User: What is the target, and where does the binder sit on it?

Advisor: It is a bacterial addiction module antidote protein, or possibly one domain of it. The site is a mostly helical surface that mixes acidic and hydrophobic side chains.

User: Here is the target: MNKSNPLACAPFDASNYLDSEDTIAEYLAAALENPDPEAFLVAIRDVAKARGKITDNLYKELKPGAQPRFETVRQMIAALGVRFNVVTAQQSHA

And the starting nanobody, numbered sequentially along its chain: QVQLVESGGGLVQAGGSLRLSCAASGSIPNIRSRGWYRQAPGKQRELVAAIFPGLPDLYADSVKGRFTLSRDNAKNTVYLQMNSLKPEDTAVYYCNVLMRKRYWGQGTQVTVSS

Co-folded model of the target and the binder:
């Protein structure tokens, strides 16, 4: 039996579970700021690897020079919990 | 509430180095990202480098291999080591942290003379 935790009310740190899809969305959005279209595909692979999904057929063909169809890209990010949103070309940095 | 203080900017000759610091005051829970943007006169603010929990650091292509992020979590501070500086790196550099919303520092000027 474990000795009692020195912090007897050991905290459930909700921050570990909150905003994970929001973090993925921010990462992918940041990668899209790179004018090289390969940067976005690399970022998808980074996220899939971090989530242990790189062996899935959906992600395993993302390599340098990959040219997935847009439908496939949309499915990739949807499976990661995010979707594209279209906004006006004017950017606002808050 | 969080406040961000940048330091380490200045004037440097091309090929030189600078190290920017961004200290955050108070607790910064639920961080989605921390990083640096820059804005040169007449240009849009652009991402330079950013940290995302659980993911690789991101760098703009123009700075890869020359700039390096580091962090000291005990001091709530992120650093940007800038080596091999070029005149085109001249800009105001803003640190930021993203939690529920994005918070910005006041900016620090970096000027690289040819």
């Amino acid at each position: 039996m474990n000795k009692s935790n020195p912090l007897a009310c050991a905290p459930f740190d909700a921050s570990n579970y909150l905003d994970s899809e929001d973090t993925i969305a921010e990462y992918l959005a940041a990668a899209l700021e790179n004018p090289d279209p390969e940067a976005f595909l690399v970022a998808i692979r980074d996220v899939a690897k971090a989530r242990g999904k790189i062996t899935d057929n959906l992600y395993k063909e993302l390599k340098p020079g990959a040219q997935p169809r847009f439908e496939t890209v949309r499915q990739m990010i949807a499976a990661l919990g995010v979707r594209f949103n279209v906004v006006t070309a004017q950017q606002s940095h808050a | 509430q969080v406040q961000l203080v940048e330091s380490g900017g200045g004037l440097v000759q091309a090929g030189g180095s600078l190290r920017l610091s961004c200290a955050a005051s108070g607790s910064i829970p639920n961080i989605r990202s921390r990083g640096w943007y820059r804005q040169a006169p007449g240009k849009q603010r652009e991402l330079v480098a950013a940290i995302f929990p659980g993911l690789p650091d991101l760098y703009a292509d123009s700075v890869k291999g020359r700039f390096t992020l580091s962090r000291d979590n005990a001091k709530n501070t992120v650093y940007l080591q800038m080596n091999s500086l070029k005149p085109e790196d001249t800009a105001v550099y803003y640190c930021n942290v993203l939690m529920r919303k994005r918070y910005w520092g006041q900016g620090t000027q970096v000027t690289v003379s040819s």

Advisor: All the structures and binding outcomes that follow come from computation, not experiment. Each variant is compared with the working design, the best one so far.

User: The binder's CDR2 residue P56 rests against target D46. Could P to D at position 56 cost it some predicted grip?

Advisor: Yes, the grip loosens sharply, and no reliable pose emerges. Aspartate probably repels D46, and proline's backbone constraint is lost too.

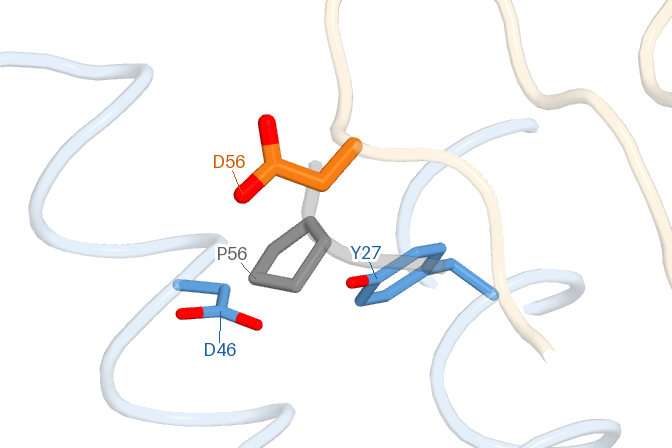
P to D at position 56 near target Y27 and D46, with the old side chain gray, the new one orange and target residues blue. Each close-up shows one of several predicted models, with close polar atoms joined by dashes; only those that persist from model to model count as bonds in the text.

User: R32 in CDR1 forms salt bridges with target D19 and D22. Is predicted binding preserved with R to K at position 32?

Advisor: Yes, essentially. Lysine bridges to D22 and touches D19 and T23, so keeping the positive charge seems sufficient. With no clear gain, arginine stays.

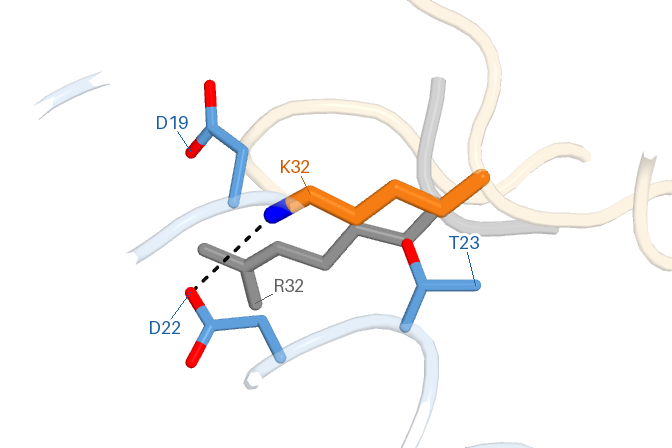
R to K at position 32, with target D19, D22 and T23.

User: The binder's N30, in CDR1, only grazes target D19. Does N to D at position 30 hurt predicted binding?

Advisor: Yes, it hurts. Aspartate makes no lasting contact, and binder D61 loses its hydrogen bond to target N34, though binder P56 gains one to target Y27. Repulsion from D19 may contribute.

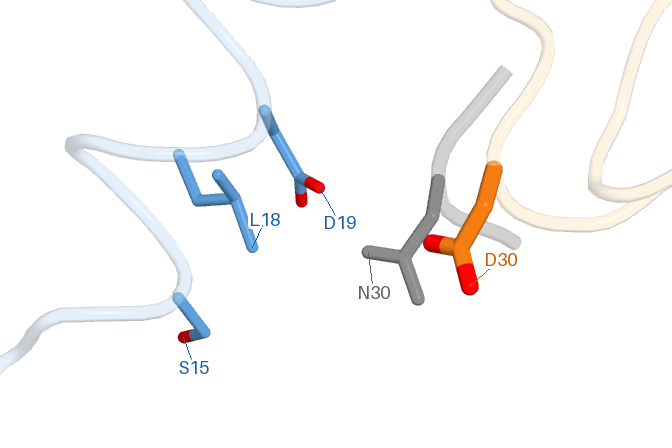
N to D at position 30, with target S15, L18 and D19.

User: F52 in CDR2 lies against target T23, E26, Y27 and A30. Does F to I at position 52 weaken or strengthen the modelled grip?

Advisor: It weakens it greatly, leaving the placement uncertain. Branched isoleucine probably cannot cover the helix as a flat ring does.

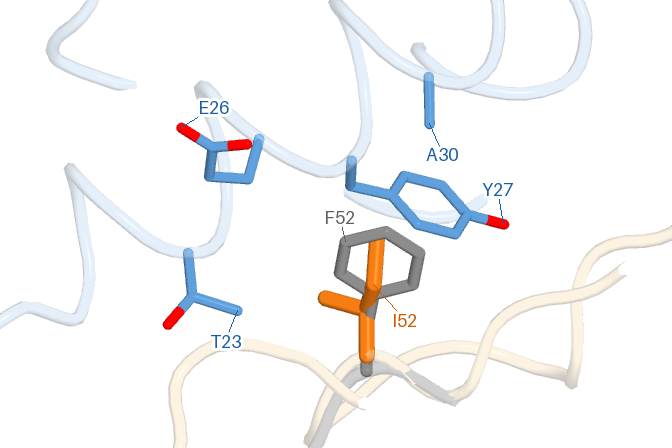
F to I at position 52, overlaid on the working design's pose, with target T23, E26, Y27 and A30.

User: L98 in CDR3 touches target E26. Is L to Y at position 98 bad news for predicted binding?

Advisor: Yes, it's bad news. Tyrosine still touches E26, but despite new contacts elsewhere, binder F52 loses target A30. The ring may shift the fit without complementing the acid's charge.

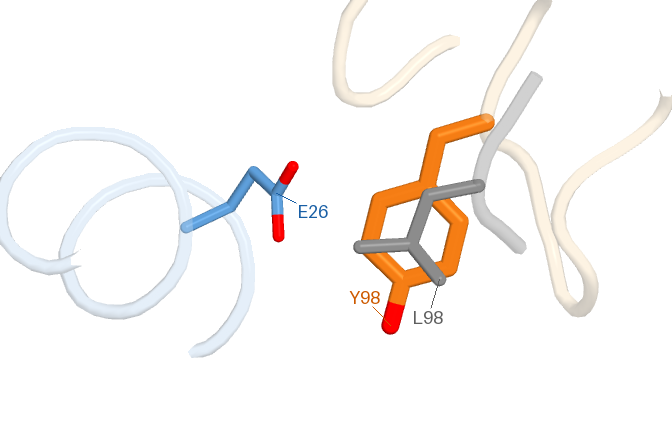
L to Y at position 98, with target E26.

User: R102 in CDR3 forms a salt bridge with target E26. Would R to N at position 102 likely compromise the hold?

Advisor: Yes, severely, with no dependable pose predicted. Short, neutral asparagine cannot make that bridge, which probably anchors the loop.

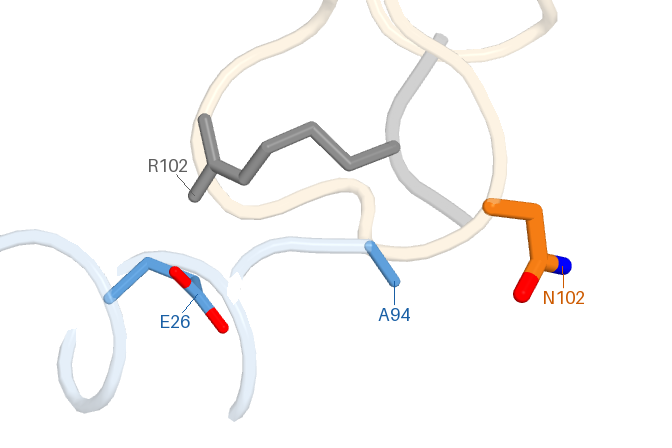
R to N at position 102, overlaid on the working design's pose, with target E26 and A94.

User: Could N to R at position 30, replacing the binder's light touch on target D19, cost some grip?

Advisor: Yes, the predicted grip falls steeply and the docking is unresolved. A nearby acid apparently does not guarantee that a positive residue fits.

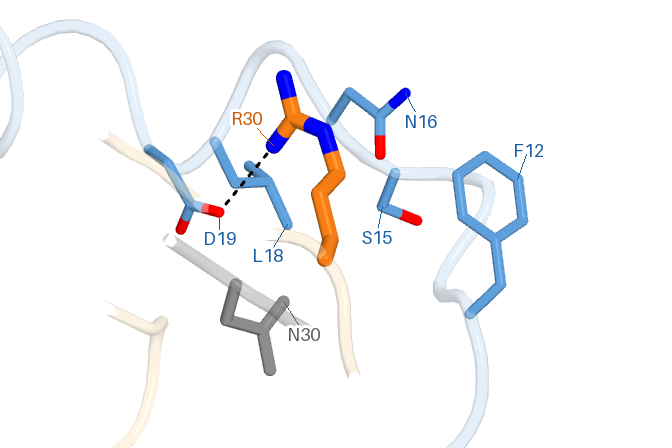
N to R at position 30, with target F12, S15, N16, L18 and D19.

User: Is predicted binding preserved with R to K at position 102, where arginine bridges to target E26?

Advisor: No, it's greatly reduced, and no trustworthy complex appears. Charge alone seems insufficient: arginine's reach and forked hydrogen-bonding tip may both matter.

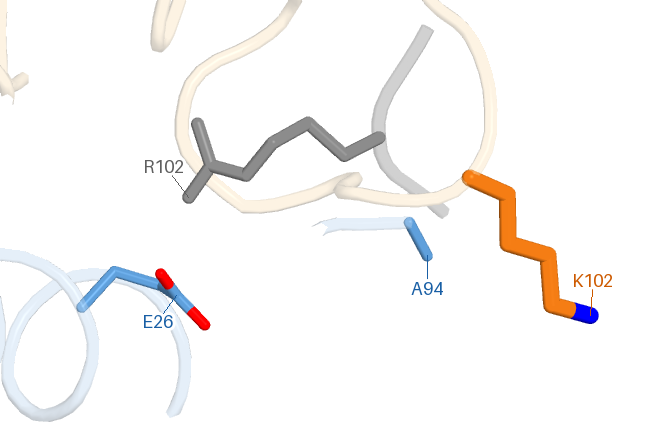
R to K at position 102, overlaid on the working design's pose, with target E26 and A94.

User: G54 in CDR2 just brushes target A50. Does G to F at position 54 hurt predicted binding?

Advisor: Yes, badly, and the binder has no settled position. So faint a contact explains little, but the loop may need glycine's backbone freedom.

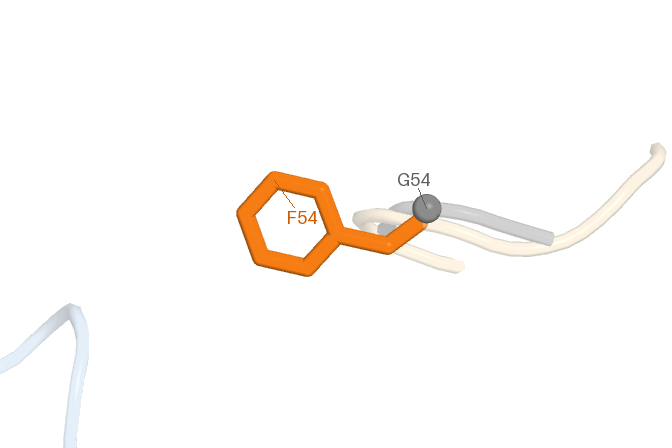
G to F at position 54, overlaid on the working design's pose, with no target residue close enough to draw.

User: Does N to L at position 30, the binder residue skimming target D19, weaken or strengthen the modelled grip?

Advisor: It weakens it drastically, with no credible pose. Leucine is close to asparagine in size, so bulk alone is an unlikely explanation.

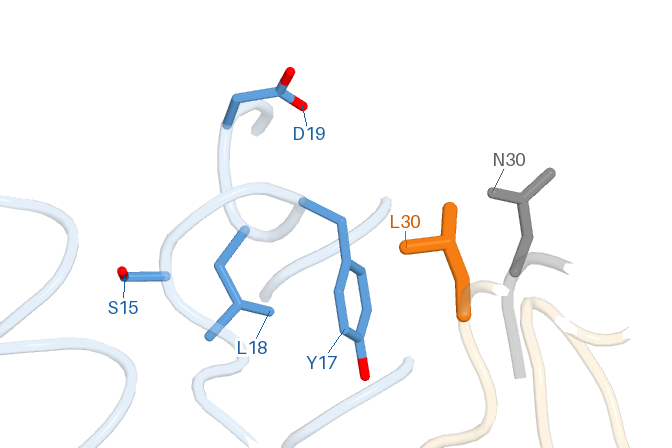
N to L at position 30, with target S15, Y17, L18 and D19.

User: Is R to E at position 32, where arginine pairs with target D19 and D22, bad news for predicted binding?

Advisor: Yes, very bad news, and the docking becomes uncertain. Reversing the charge presumably turns two attractions into repulsions.

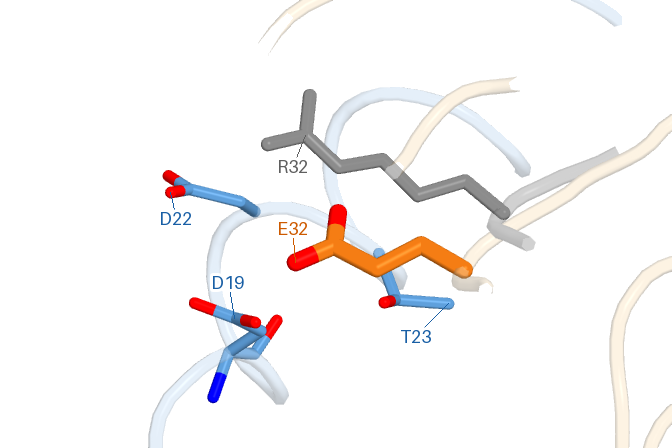
R to E at position 32, with target D19, D22 and T23.

User: L55 in CDR2 nestles against target Y27 and V47. Would L to W at position 55 likely compromise the hold?

Advisor: Yes, the expected loss is large, with no reliable placement. The patch is hydrophobic, but tryptophan is probably too big for it.

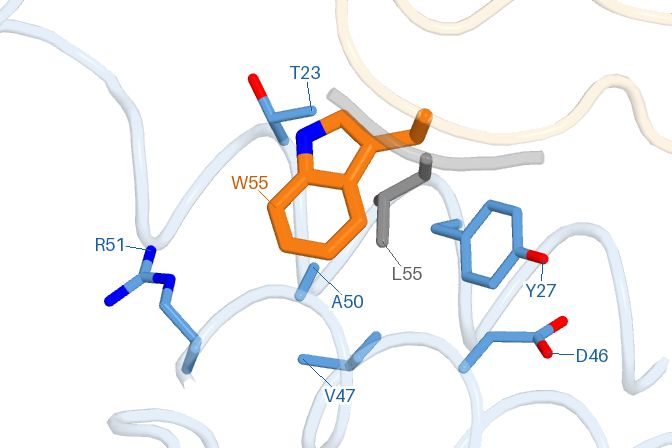
L to W at position 55, overlaid on the working design's pose, with target T23, Y27, D46, V47, A50 and R51.

User: L58 in CDR2 contacts target Y27 and A30. Could L to F at position 58 cost some predicted grip?

Advisor: Yes, a great deal, and the pose is doubtful. A rigid ring may not fit where leucine meets the helix.

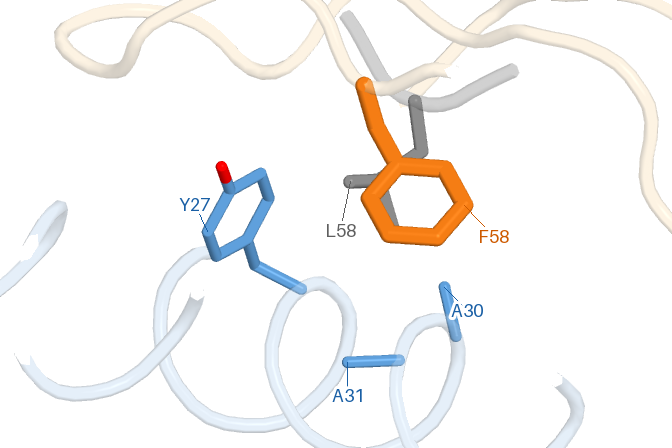
L to F at position 58, with target Y27, A30 and A31.

User: Is predicted binding preserved with N to Q at position 30, at the binder's glancing contact with target D19?

Advisor: No, it's far lower, with no convincing pose, although the amide is kept. The contacts don't explain this sensitivity; asparagine may help shape CDR1.

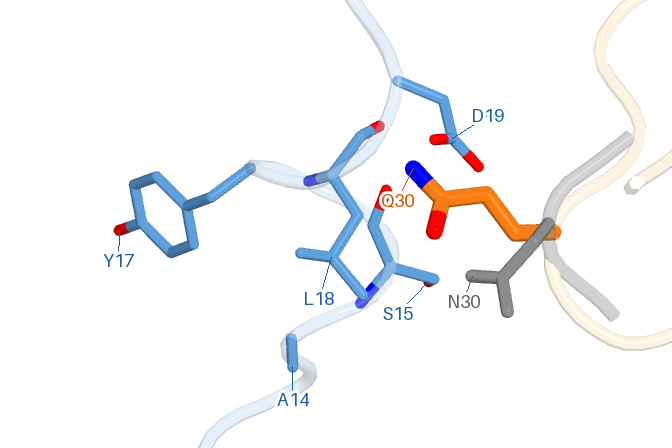
N to Q at position 30, overlaid on the working design's pose, with target A14, S15, Y17, L18 and D19.

User: Does L to K at position 98, where leucine leans on target E26, hurt predicted binding?

Advisor: No, it helps. Lysine keeps that contact and adds a salt bridge to E26, supplying a charge that leucine and tyrosine lack, which likely explains the gain. Binder P56 and L58 also pick up target Y27 and A31, respectively. This variant becomes the working design.

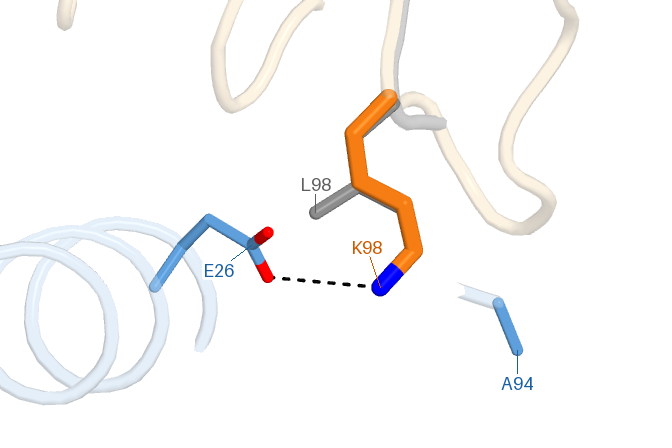
L to K at position 98, with target E26 and A94.

User: Binder F52 now covers target E26, Y27 and A30. Does F to M at position 52 weaken or strengthen the modelled grip?

Advisor: It weakens it severely, and no firm pose is found. As with isoleucine, being hydrophobic seems no replacement for the ring.

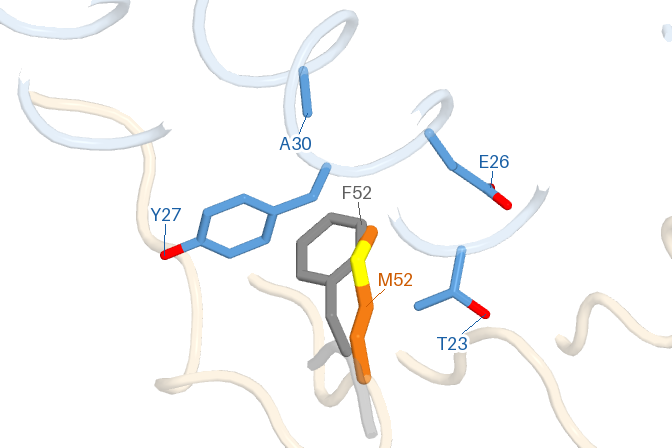
F to M at position 52, with target T23, E26, Y27 and A30.

User: With K98 in place, binder R32 bridges to target D19 and D22 and touches T23. Is R to K at position 32 bad news for predicted binding?

Advisor: No, it's good news, and the working design now carries both lysines. K32 bridges to D19 and lies against D19, D22 and E26. The same substitution was neutral earlier, so its benefit appears to depend on K98, though the contacts don't show why.

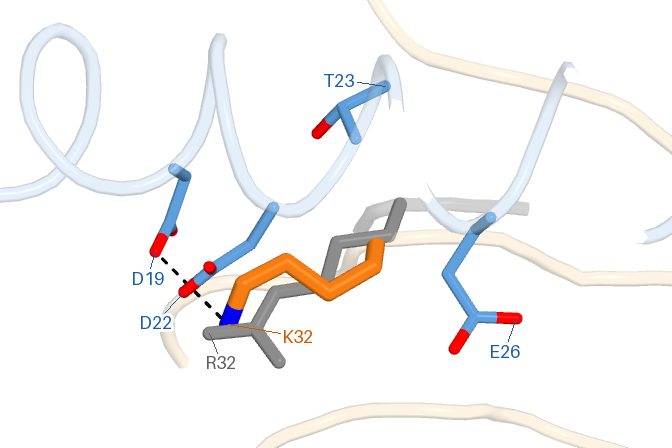
R to K at position 32, with target D19, D22, T23 and E26.

User: Would F to Y at position 52, where the binder's ring meets target E26, Y27 and A30, likely compromise the hold?

Advisor: Yes, the predicted hold loosens, so phenylalanine stays. Tyrosine keeps E26 and Y27 but loses A30. Binder Y37 also loses its hydrogen bond to target E33, and binder P56 its contact with target Y27. The added hydroxyl probably disturbs a close fit.

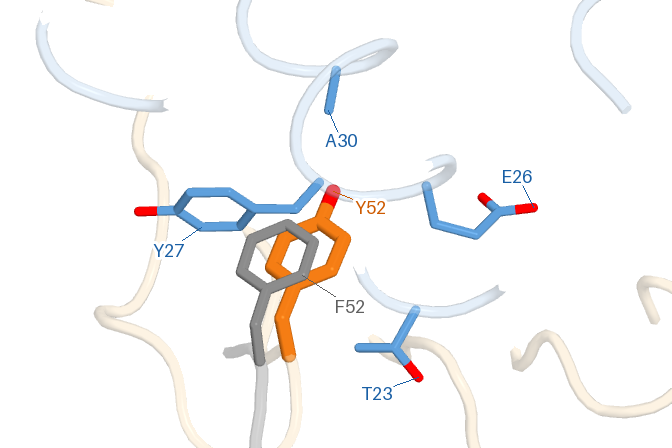
F to Y at position 52, with target T23, E26, Y27 and A30.

User: Which design is best overall?

Advisor: The one with L to K at position 98 and R to K at position 32. It is predicted to bind far better than the start, with a confidently modelled interface.

Its sequence is: QVQLVESGGGLVQAGGSLRLSCAASGSIPNIKSRGWYRQAPGKQRELVAAIFPGLPDLYADSVKGRFTLSRDNAKNTVYLQMNSLKPEDTAVYYCNVKMRKRYWGQGTQVTVSS

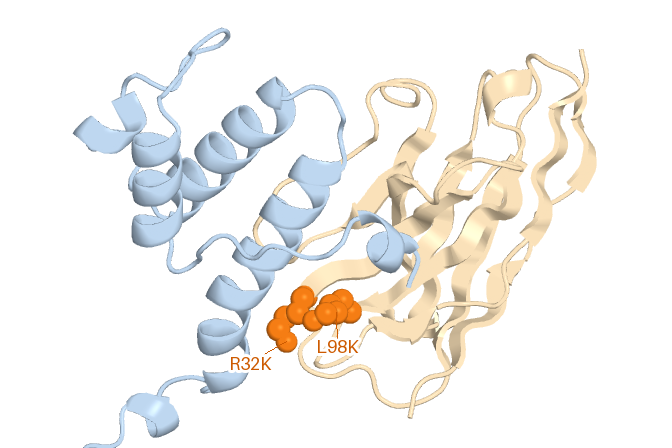
The whole final complex, with the target pale blue, the binder pale orange and the side chains that differ from the start as orange spheres.

User: What does this target want from a binder?

Advisor: The predictions favor positive charges facing its acids: lysine at binder position 32 for target D19 and D22, and lysine at 98 with arginine at 102 for target E26. They also favor a snug hydrophobic CDR2, with F52, L55, P56 and L58 around target Y27. In the framework, binder L47 touches target A30, while binder Y37 and D61 hydrogen-bond to target E33 and N34, though none of these is varied.

They favor keeping the binder's N30 and G54 despite their sparse contacts. They argue against acids at binder positions 30, 32 and 56, aromatic rings at 54, 55, 58 and 98, and even conservative substitutions for F52 or R102.